# Mutating a minibinder against a ShKT domain-containing protein

The target is a ShKT domain-containing protein from Durocryptodira, possibly a single domain of it: MFAPSTNFLLFSFLPAAGLSNFYLSPVYAALSTDLPEVQIEITDQHNELRRLVYPTARNMLKMVWNAEAAKNAKSWAEQCIYSHSPVSRRKVGNITCGENLYYSSVPKSWSSALQGWFDERDSFTFGVEPTSSNAVTGHYTQMVWYKSYEIGCSFAFCPYSALYKYYYVCHYYPAGNVVGSTTTPYKKGDPCGDCPDACDNVLCTNPCKYEDTYANCGQLKKQYTCKHPFVLKYCTGSCQCTTEIQ

The starting design is a 94-residue minibinder: MARRRRYYRAVVLADEDGKLKLMDTRRYEDEDSLEEADEDESASDATIKRRVRRIIEEWLEENEPDYELISLKFVKSERQDGKYRLYTFNFIAE

The predicted pose of the binder on its target:
Amino acid sequence: MFAPSTNFLLFSFLPAAGLSNFYLSPVYAALSTDLPEVQIEITDQHNELRRLVYPTARNMLKMVWNAEAAKNAKSWAEQCIYSHSPVSRRKVGNITCGENLYYSSVPKSWSSALQGWFDERDSFTFGVEPTSSNAVTGHYTQMVWYKSYEIGCSFAFCPYSALYKYYYVCHYYPAGNVVGSTTTPYKKGDPCGDCPDACDNVLCTNPCKYEDTYANCGQLKKQYTCKHPFVLKYCTGSCQCTTEIQ
Amino acid sequence: MARRRRYYRAVVLADEDGKLKLMDTRRYEDEDSLEEADEDESASDATIKRRVRRIIEEWLEENEPDYELISLKFVKSERQDGKYRLYTFNFIAE
Repeated sequence: MFAPSTNFLLFSFLPAAGLSNFYLSPVYAALSTDLPEVQIEITDQHNELRRLVYPTARNMLKMVWNAEAAKNAKSWAEQCIYSHSPVSRRKVGNITCGENLYYSSVPKSWSSALQGWFDERDSFTFGVEPTSSNAVTGHYTQMVWYKSYEIGCSFAFCPYSALYKYYYVCHYYPAGNVVGSTTTPYKKGDPCGDCPDACDNVLCTNPCKYEDTYANCGQLKKQYTCKHPFVLKYCTGSCQCTTEIQ
Repeated sequence: MARRRRYYRAVVLADEDGKLKLMDTRRYEDEDSLEEADEDESASDATIKRRVRRIIEEWLEENEPDYELISLKFVKSERQDGKYRLYTFNFIAE
């Protein structure tokens, strides 16, 4: 599998698409998120870490793999641009995904990359704004964002980067880290307190799969009901979901 | 510590009777993240803007009591479902 051509001295005319593609090595192939076992590793690790939050969460949703989010993550990772993607590049349907980025000078397992994001919890205090402007906790808060119930990730080898050639991108559906709410990524309380009939070992299994367009949709539903055409059209989560996590 | 400015987009519904209701107040990191304001405000928009100002001031008293409205700018209006009009505003509180 890694028996290279014996004629490397003749490779001055190598096709750009062929032998210049070092991410075909066994190490790079083992990180591919096209592999079901890698998808399972990423998803199960997220769920394990979401079970371990302190304080405990009453509304933490269990994540499952999202292939479209992963396809978007792959498209971005392959650009080898070490910054957040534009919102337009990380939509699944009309819903924006959140984004975690990791880049490294050496290949890391997915579990190691995920643990690196989670360890930002060392600088995080639930409900308290950080006292240092240098505290970085946004990867952690996205990982444990209660409402993000689907995940899709990709790995890319970026051979032209001077230092960091190993690039990991995860997209979270729906996006977490809502401005003004990042210190409360979930509701604290007894595990599954908001989902007593839909609990899988600490995690809720009943996401509302519809989104409200407006923040006050609860008030609109109370005032006009879901018989009102505007409420029905723009407050789909409030109208379709009763016991589901929103 | 010095208070920091907060940047919001407000969406206001005018129903078929002309009653205004605040639909959304989304917070943004900075002014550059806000949708660009429309400089072509009409005189009738000024009447709506005055009514919206009161609505937003009431919202701030209830939700952000340490902040006062310092800027309110019209962004757009859109007809919805033939009966309703949505108004979008940017506002800044400090």

The target site combines a helical surface, including Leu220, Tyr224, Phe230, Lys233 and Tyr234, with loops carrying Val179 and the stretch from Thr213 to Asn216. The binder meets it mainly through its β-strands, with strand 2 running along that stretch. Residues numbered above 100 belong to the target, and the rest to the binder.

All structures and binding effects here are computed predictions, not measurements. Each trial mutates the incumbent, the best design so far, and is compared with it.

## Trial 1: Tyr84→Lys

One would expect the Tyr84→Lys variant to bind more weakly than the incumbent. Tyr84, on binder strand 4, rests against target Phe230, while the variant cannot be placed reliably. A flexible, charged lysine is probably a poor substitute for a ring beside this aromatic residue.

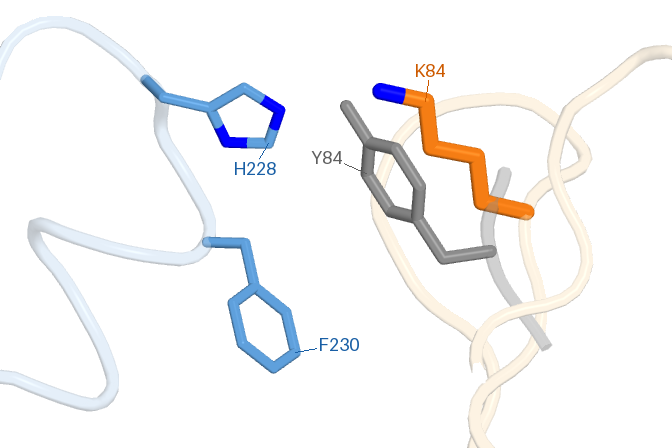
Tyr84→Lys near target His228 and Phe230, with the old side chain in gray, the new in orange and target residues in blue. In every panel, a dashed line is a polar contact in that particular model; some don't hold up in repeat predictions, and the text doesn't count them.

## Trial 2: Asp24→Glu

In the prediction, Asp24→Glu appears to compromise binding. Asp24, on strand 2, lies against target Tyr214, and with glutamate the binding geometry becomes uncertain. The charge is unchanged, which suggests that the extra methylene puts the carboxylate where it fits less well.

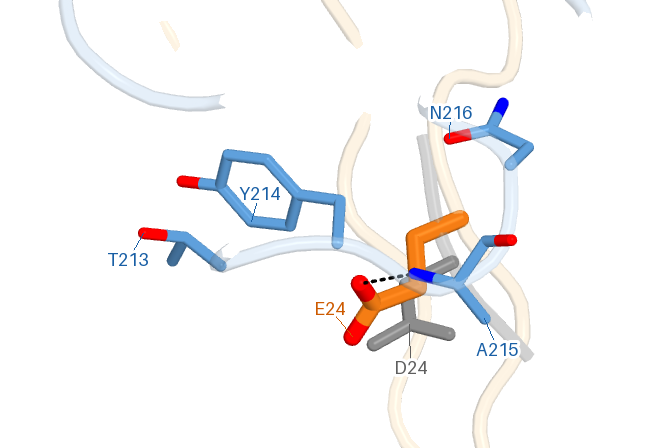
Asp24→Glu beside target Thr213 to Asn216.

## Trial 3: Lys21→Glu

Lys21→Glu and the incumbent roughly tie on predicted binding. Lys21, on strand 2, touches target Leu220 and hydrogen-bonds to Gln223. Glutamate keeps only the Leu220 contact, so neither that bond nor the positive charge seems to contribute much.

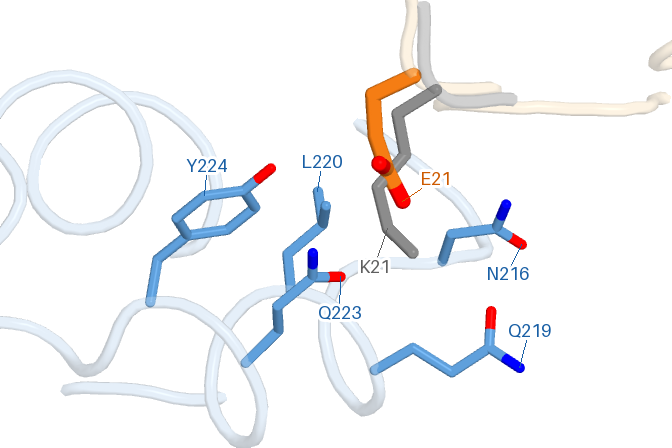
Lys21→Glu with target Leu220, Gln223 and Tyr224.

## Trial 4: Glu29→Ile

The Glu29→Ile variant is expected to bind less tightly than the incumbent. Glu29 sits in a binder loop against target Val179, and the variant has no dependable placement. Isoleucine would ordinarily suit a valine neighbor, so this contact does not explain the loss.

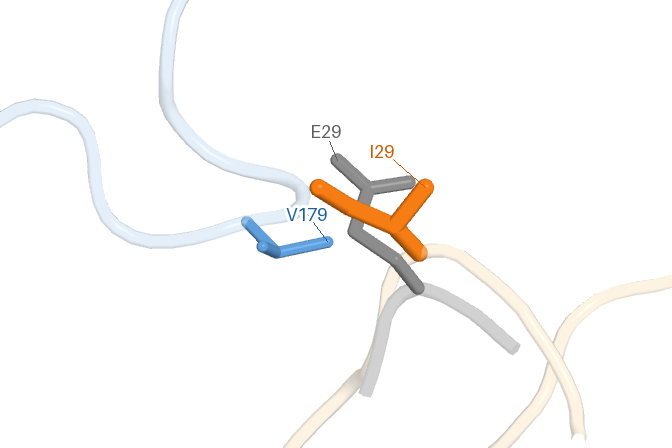
Glu29→Ile near target Val179.

## Trial 5: Met23→Arg

As modelled, Met23→Arg appears to weaken binding. Met23, on strand 2, nestles among target Tyr214, Leu220 and Phe230, while its backbone pairs with those of Ala215 and Asn216. The arginine variant settles into no clear position, probably because burying a charge among these nonpolar surfaces is costly.

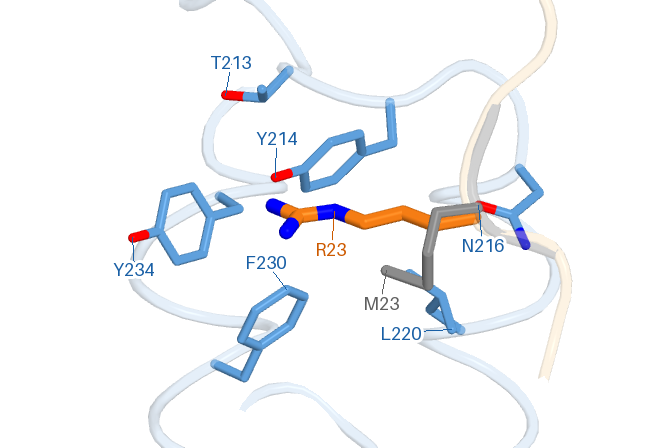
Met23→Arg laid onto the earlier design's pose, among target Tyr214, Leu220, Phe230 and Tyr234.

## Trial 6: Lys21→Ile

Between Lys21→Ile and the incumbent, the predicted advantage goes to the variant. Isoleucine gives up lysine's contacts with target Leu220 and Gln223 and leans on the ring of Tyr224, which plausibly suits a compact hydrophobic side chain. Binder Thr25 also gains a hydrogen bond to target Asn216, while the Leu22 backbone loses its own. The variant becomes the incumbent.

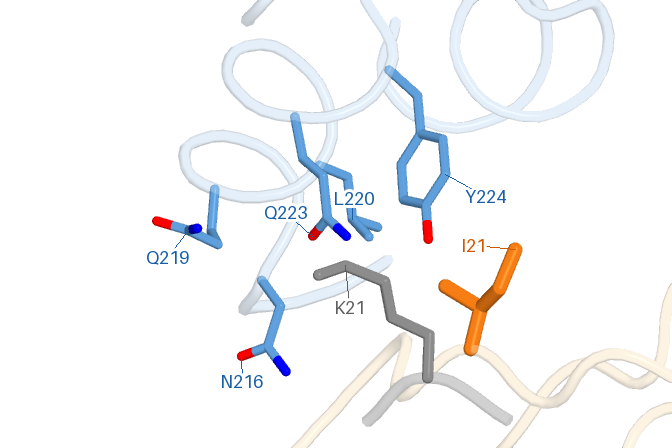
Lys21→Ile with target Leu220, Gln223 and Tyr224.

## Trial 7: Asp24→Ser

One would expect Asp24→Ser to bind far more weakly than the incumbent. Asp24 now both touches target Tyr214 and hydrogen-bonds to the backbone of Ala215, whereas the serine variant yields no trustworthy complex. With glutamate also unfavorable, the position seems to need aspartate's particular reach and hydrogen-bonding geometry.

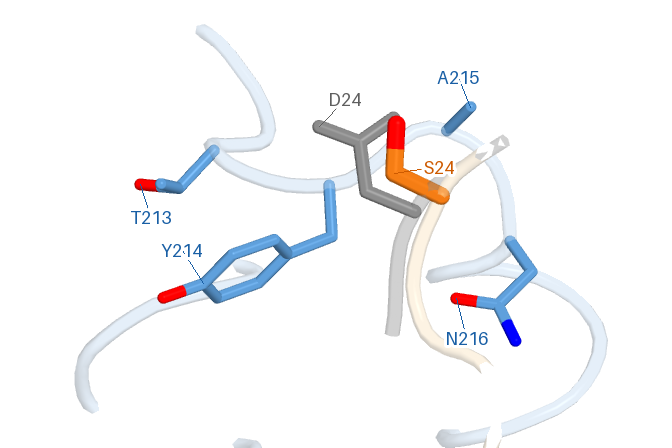
Asp24→Ser beside target Thr213 to Asn216.

## Trial 8: Leu22→Met, Arg27→Ala and Asp81→Tyr

Together, Leu22→Met, Arg27→Ala and Asp81→Tyr appear to compromise predicted binding severely. On strand 2, Leu22 grazes target Asn216 and Leu220, and Arg27 covers Val179 and Gly180. Loop residue Asp81 forms a salt bridge with Lys233 and a hydrogen bond with Tyr234.

The variant's placement is unresolved. Alanine lacks arginine's reach and tyrosine lacks aspartate's charge, but the blame cannot be assigned to any one mutation.

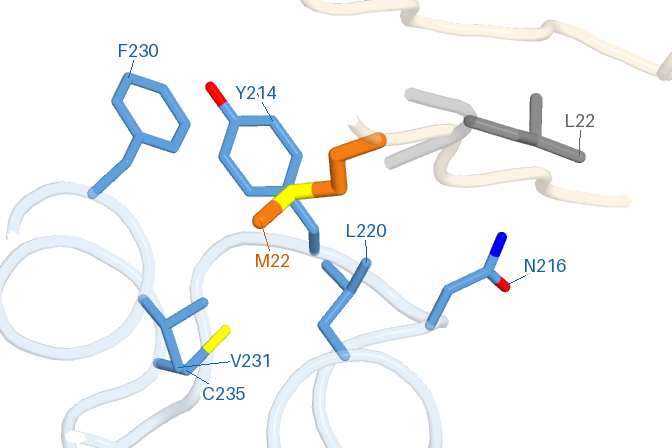
Leu22→Met laid onto the earlier design's pose, near target Asn216, Leu220 and Phe230.

## Trial 9: Leu13→His

Leu13→His against the incumbent gives the incumbent a large predicted advantage. This strand 1 position touches target Phe230 with either side chain, but the more polar histidine may be a poorer partner for the ring.

The interface also shifts. Binder Leu22 and Met23 gain backbone hydrogen bonds to Asn216 and Ala215, respectively, while Asp24 loses its bond to Ala215, Thr25 its bond to Asn216, and Gln80 its packing with Tyr234.

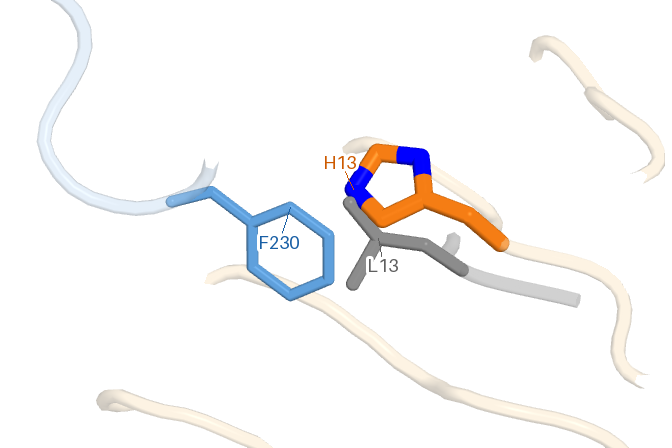
Leu13→His against target Phe230.

## Trial 10: Asp24→Trp, Glu29→Ile and Asp81→Ser

The variant with Asp24→Trp, Glu29→Ile and Asp81→Ser should, by the prediction, bind much more weakly than the incumbent, and it finds no well-defined position. Tryptophan is far bulkier than the aspartate beside target Tyr214 and Ala215, serine cannot keep the salt bridge to Lys233, and Glu29 only brushes Val179 beforehand. Earlier losses make position 24 a suspect, though the effects are not separated.

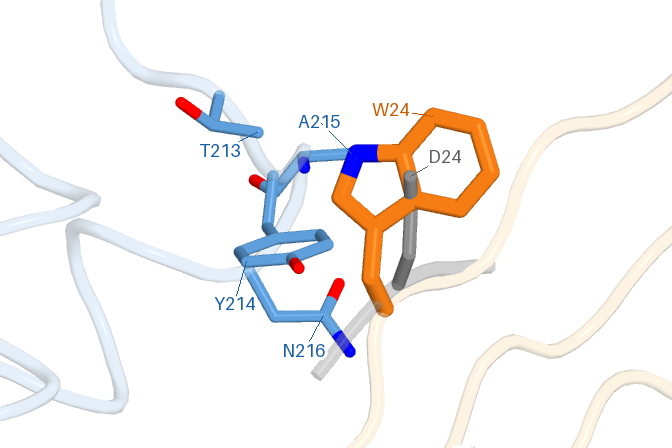
Asp24→Trp laid onto the earlier design's pose, beside target Thr213 to Asn216.

## Trial 11: Lys19→Glu, Tyr28→Val and Gln80→Glu

In the model, Lys19→Glu, Tyr28→Val and Gln80→Glu together appear to boost binding. On strand 3, Glu80 keeps glutamine's packing with target Phe230 and Tyr234 and its hydrogen bond to Tyr234, and adds a salt bridge to Lys233. Neighboring Asp81 loses its bond to Tyr234. On strand 2, Glu19 skims Tyr224 where lysine had no steady contact, and loop position 28 grazes Val179 as before.

The added charge pairing is a plausible cause, but no variant isolates it. All three mutations are carried forward.

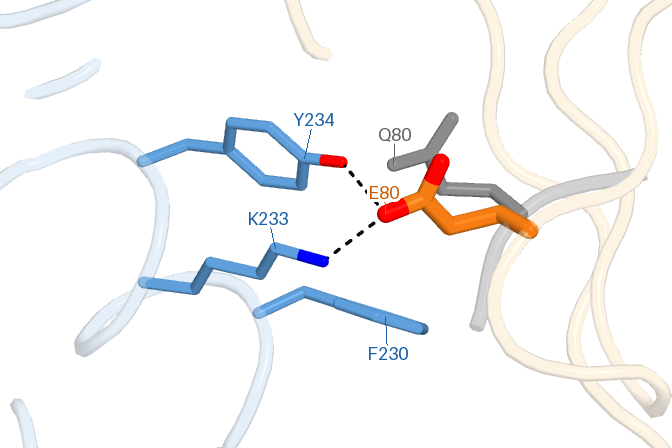
Gln80→Glu with target Phe230, Lys233 and Tyr234.

## Trial 12: Ile21→Asn

On predicted binding, Ile21→Asn falls far behind the incumbent. Asparagine stays against target Tyr224 and even hydrogen-bonds to it, while binder Thr25 loses its bond to Asn216. The new polar contact apparently does not make up for isoleucine's nonpolar surface.

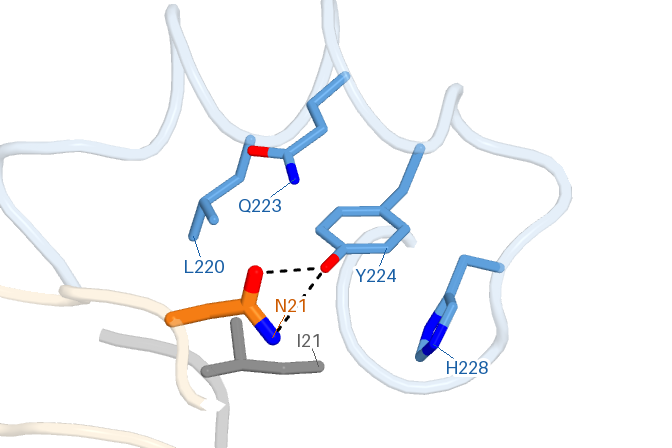
Ile21→Asn with target Leu220, Tyr224 and His228.

## Trial 13: Leu13→Gly, Ile21→Arg and Leu86→Ile

One would expect the variant with Leu13→Gly, Ile21→Arg and Leu86→Ile to bind far less tightly than the incumbent. Glycine removes the side chain facing target Phe230, and arginine puts a charge where isoleucine meets Tyr224. Leu86, on strand 4, has only light contact with Tyr214 and Tyr234. No reliable complex emerges, and lost hydrophobic packing is a likely reason, though the individual contributions are unknown.

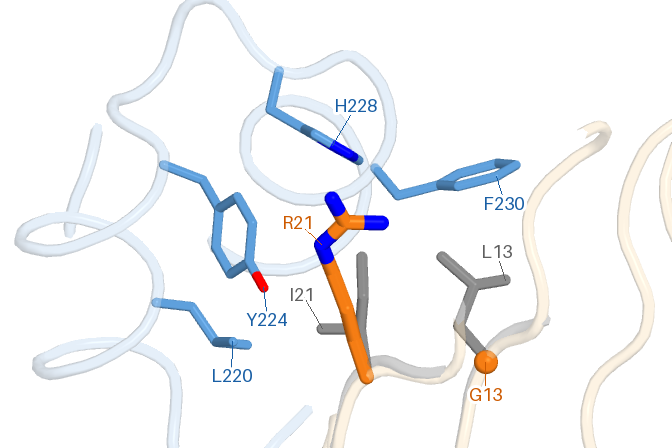
Ile21→Arg and Leu13→Gly laid onto the earlier design's pose, near target Tyr224, His228 and Phe230.

## Trial 14: Leu86→Lys

Leu86→Lys appears to strengthen computed binding. Leucine brushes target Tyr214 and Tyr234, and lysine brushes only Tyr214, so the local contacts do not explain the gain. Elsewhere, binder Leu13 reaches Tyr234, Asp15 meets Phe230 and Ile21 meets His228. The mutation may act indirectly, letting the sheet sit closer to these rings. This variant is the new incumbent.

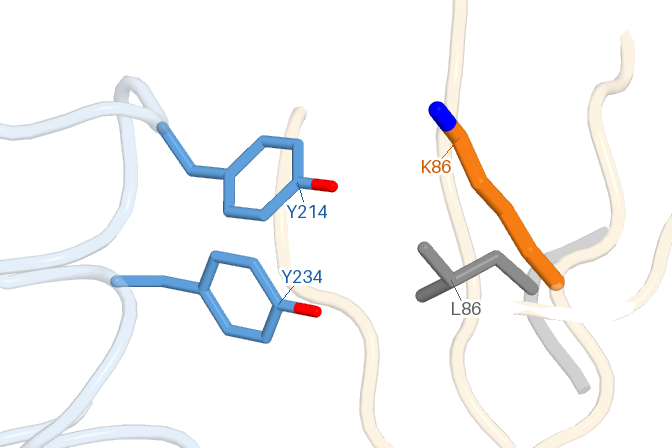
Leu86→Lys near target Tyr214 and Tyr234.

## Trial 15: Glu29→Ile

Glu29→Ile and the incumbent come out about level in predicted binding, so Glu29 stays. Glutamate rests against target Val179, which isoleucine merely skims. The same mutation is unfavorable in trial 4, so its effect seems to depend on the rest of the design, perhaps because the improved interface better tolerates a change at its edge.

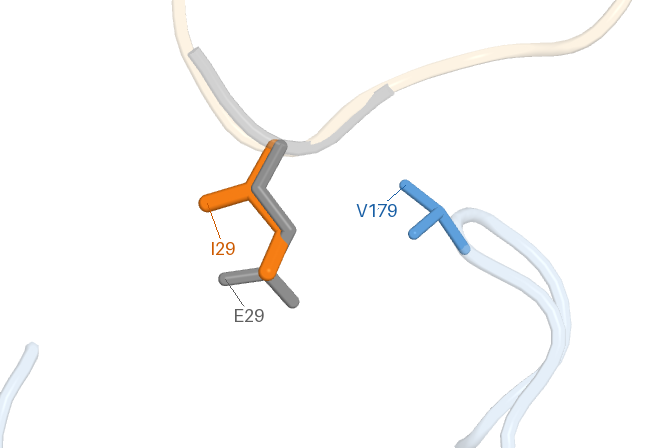
Glu29→Ile near target Val179.

## Trial 16: Leu22→Glu, Thr25→Ser and Lys86→Ile

The variant with Leu22→Glu, Thr25→Ser and Lys86→Ile is expected to bind much more weakly than the incumbent. In the incumbent, Thr25 and the Leu22 backbone both hydrogen-bond to target Asn216, and Lys86 lightly touches Tyr214. The variant cannot be positioned with any certainty. Glutamate and serine favor β-structure less than the residues they replace and may unsettle strand 2, but the loss of Lys86 could matter too.

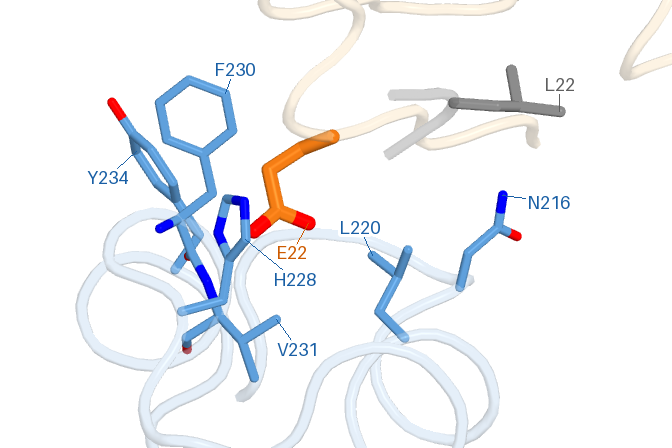
Leu22→Glu laid onto the earlier design's pose, near target Asn216, Leu220 and Phe230.

## Trial 17: Ile21→Ser

In the prediction, Ile21→Ser appears to cut binding sharply. Ile21 spans target Tyr224, His228 and Phe230, whereas serine touches only Tyr224, hydrogen-bonding to it. Binder Leu13 and Met23 also lose contact with Tyr234, and Asp15 with Phe230, although Glu80 gains a salt bridge to Lys233. As with asparagine, polar bonding seems a poor trade for hydrophobic packing here.

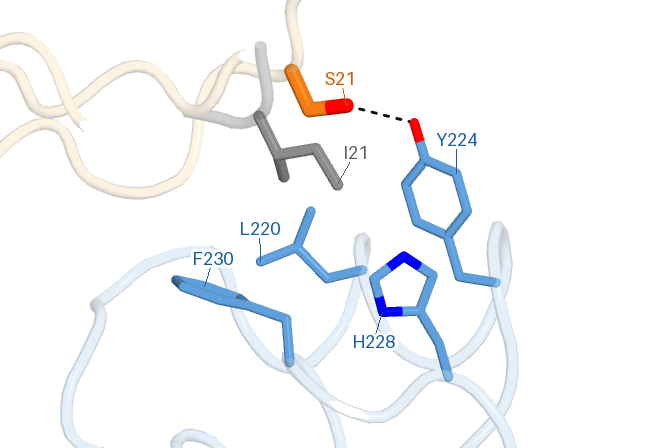
Ile21→Ser with target Tyr224, His228 and Phe230.

## Trial 18: Val28→Ile

Val28→Ile against the incumbent is essentially a tie in predicted binding, and Val28 stays. Either side chain only grazes target Val179 from this binder loop, so the added carbon probably has little to engage.

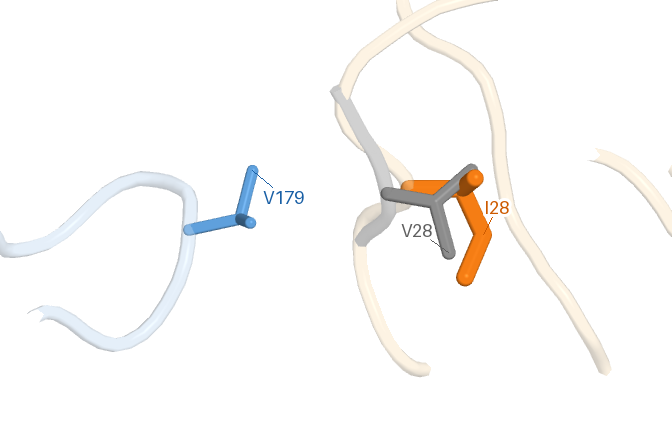
Val28→Ile near target Val179.

## The resulting design

The best design overall comes from trial 14 and carries Lys19→Glu, Lys21→Ile, Tyr28→Val, Gln80→Glu and Leu86→Lys. It is predicted to bind far better than the start, and its interface is modelled with confidence.

Its sequence is: MARRRRYYRAVVLADEDGELILMDTRRVEDEDSLEEADEDESASDATIKRRVRRIIEEWLEENEPDYELISLKFVKSEREDGKYRKYTFNFIAE

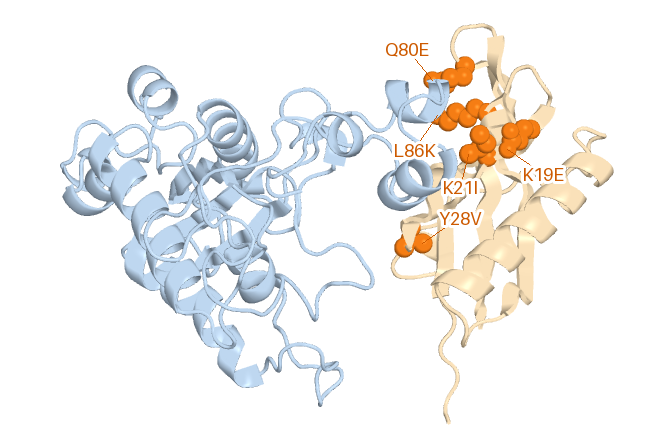
The whole final complex, with the target in pale blue, the binder in pale orange and side chains that differ from the start as orange spheres.

## What this target wants from a binder

The predictions favor nonpolar contact with the target's aromatic patch. Binder Ile21 covers Tyr224, His228 and Phe230, Met23 lies among Tyr214, Leu220, Phe230 and Tyr234, and Leu13 and Tyr84 add to the packing around Phe230. Polar or charged replacements at these positions fare worse, even when they add a hydrogen bond.

Along target Thr213 to Asn216, the predictions favor a strand that offers hydrogen bonds from both backbone and side chains, as binder residues 22 to 26 do. Position 24 prefers aspartate to the longer glutamate or the shorter serine.

At the margins, the favored design has acidic residues at 80 and 81 near target Lys233 and Tyr234, although neither is tested alone. Lysine is preferred to leucine at 86, apparently for indirect reasons, and isoleucine at 28 or 29 brings no predicted gain beside Val179. The main things to avoid are resizing Asp24 and trading the hydrophobic packing of Leu13, Ile21, Met23 or Tyr84 for polar contacts.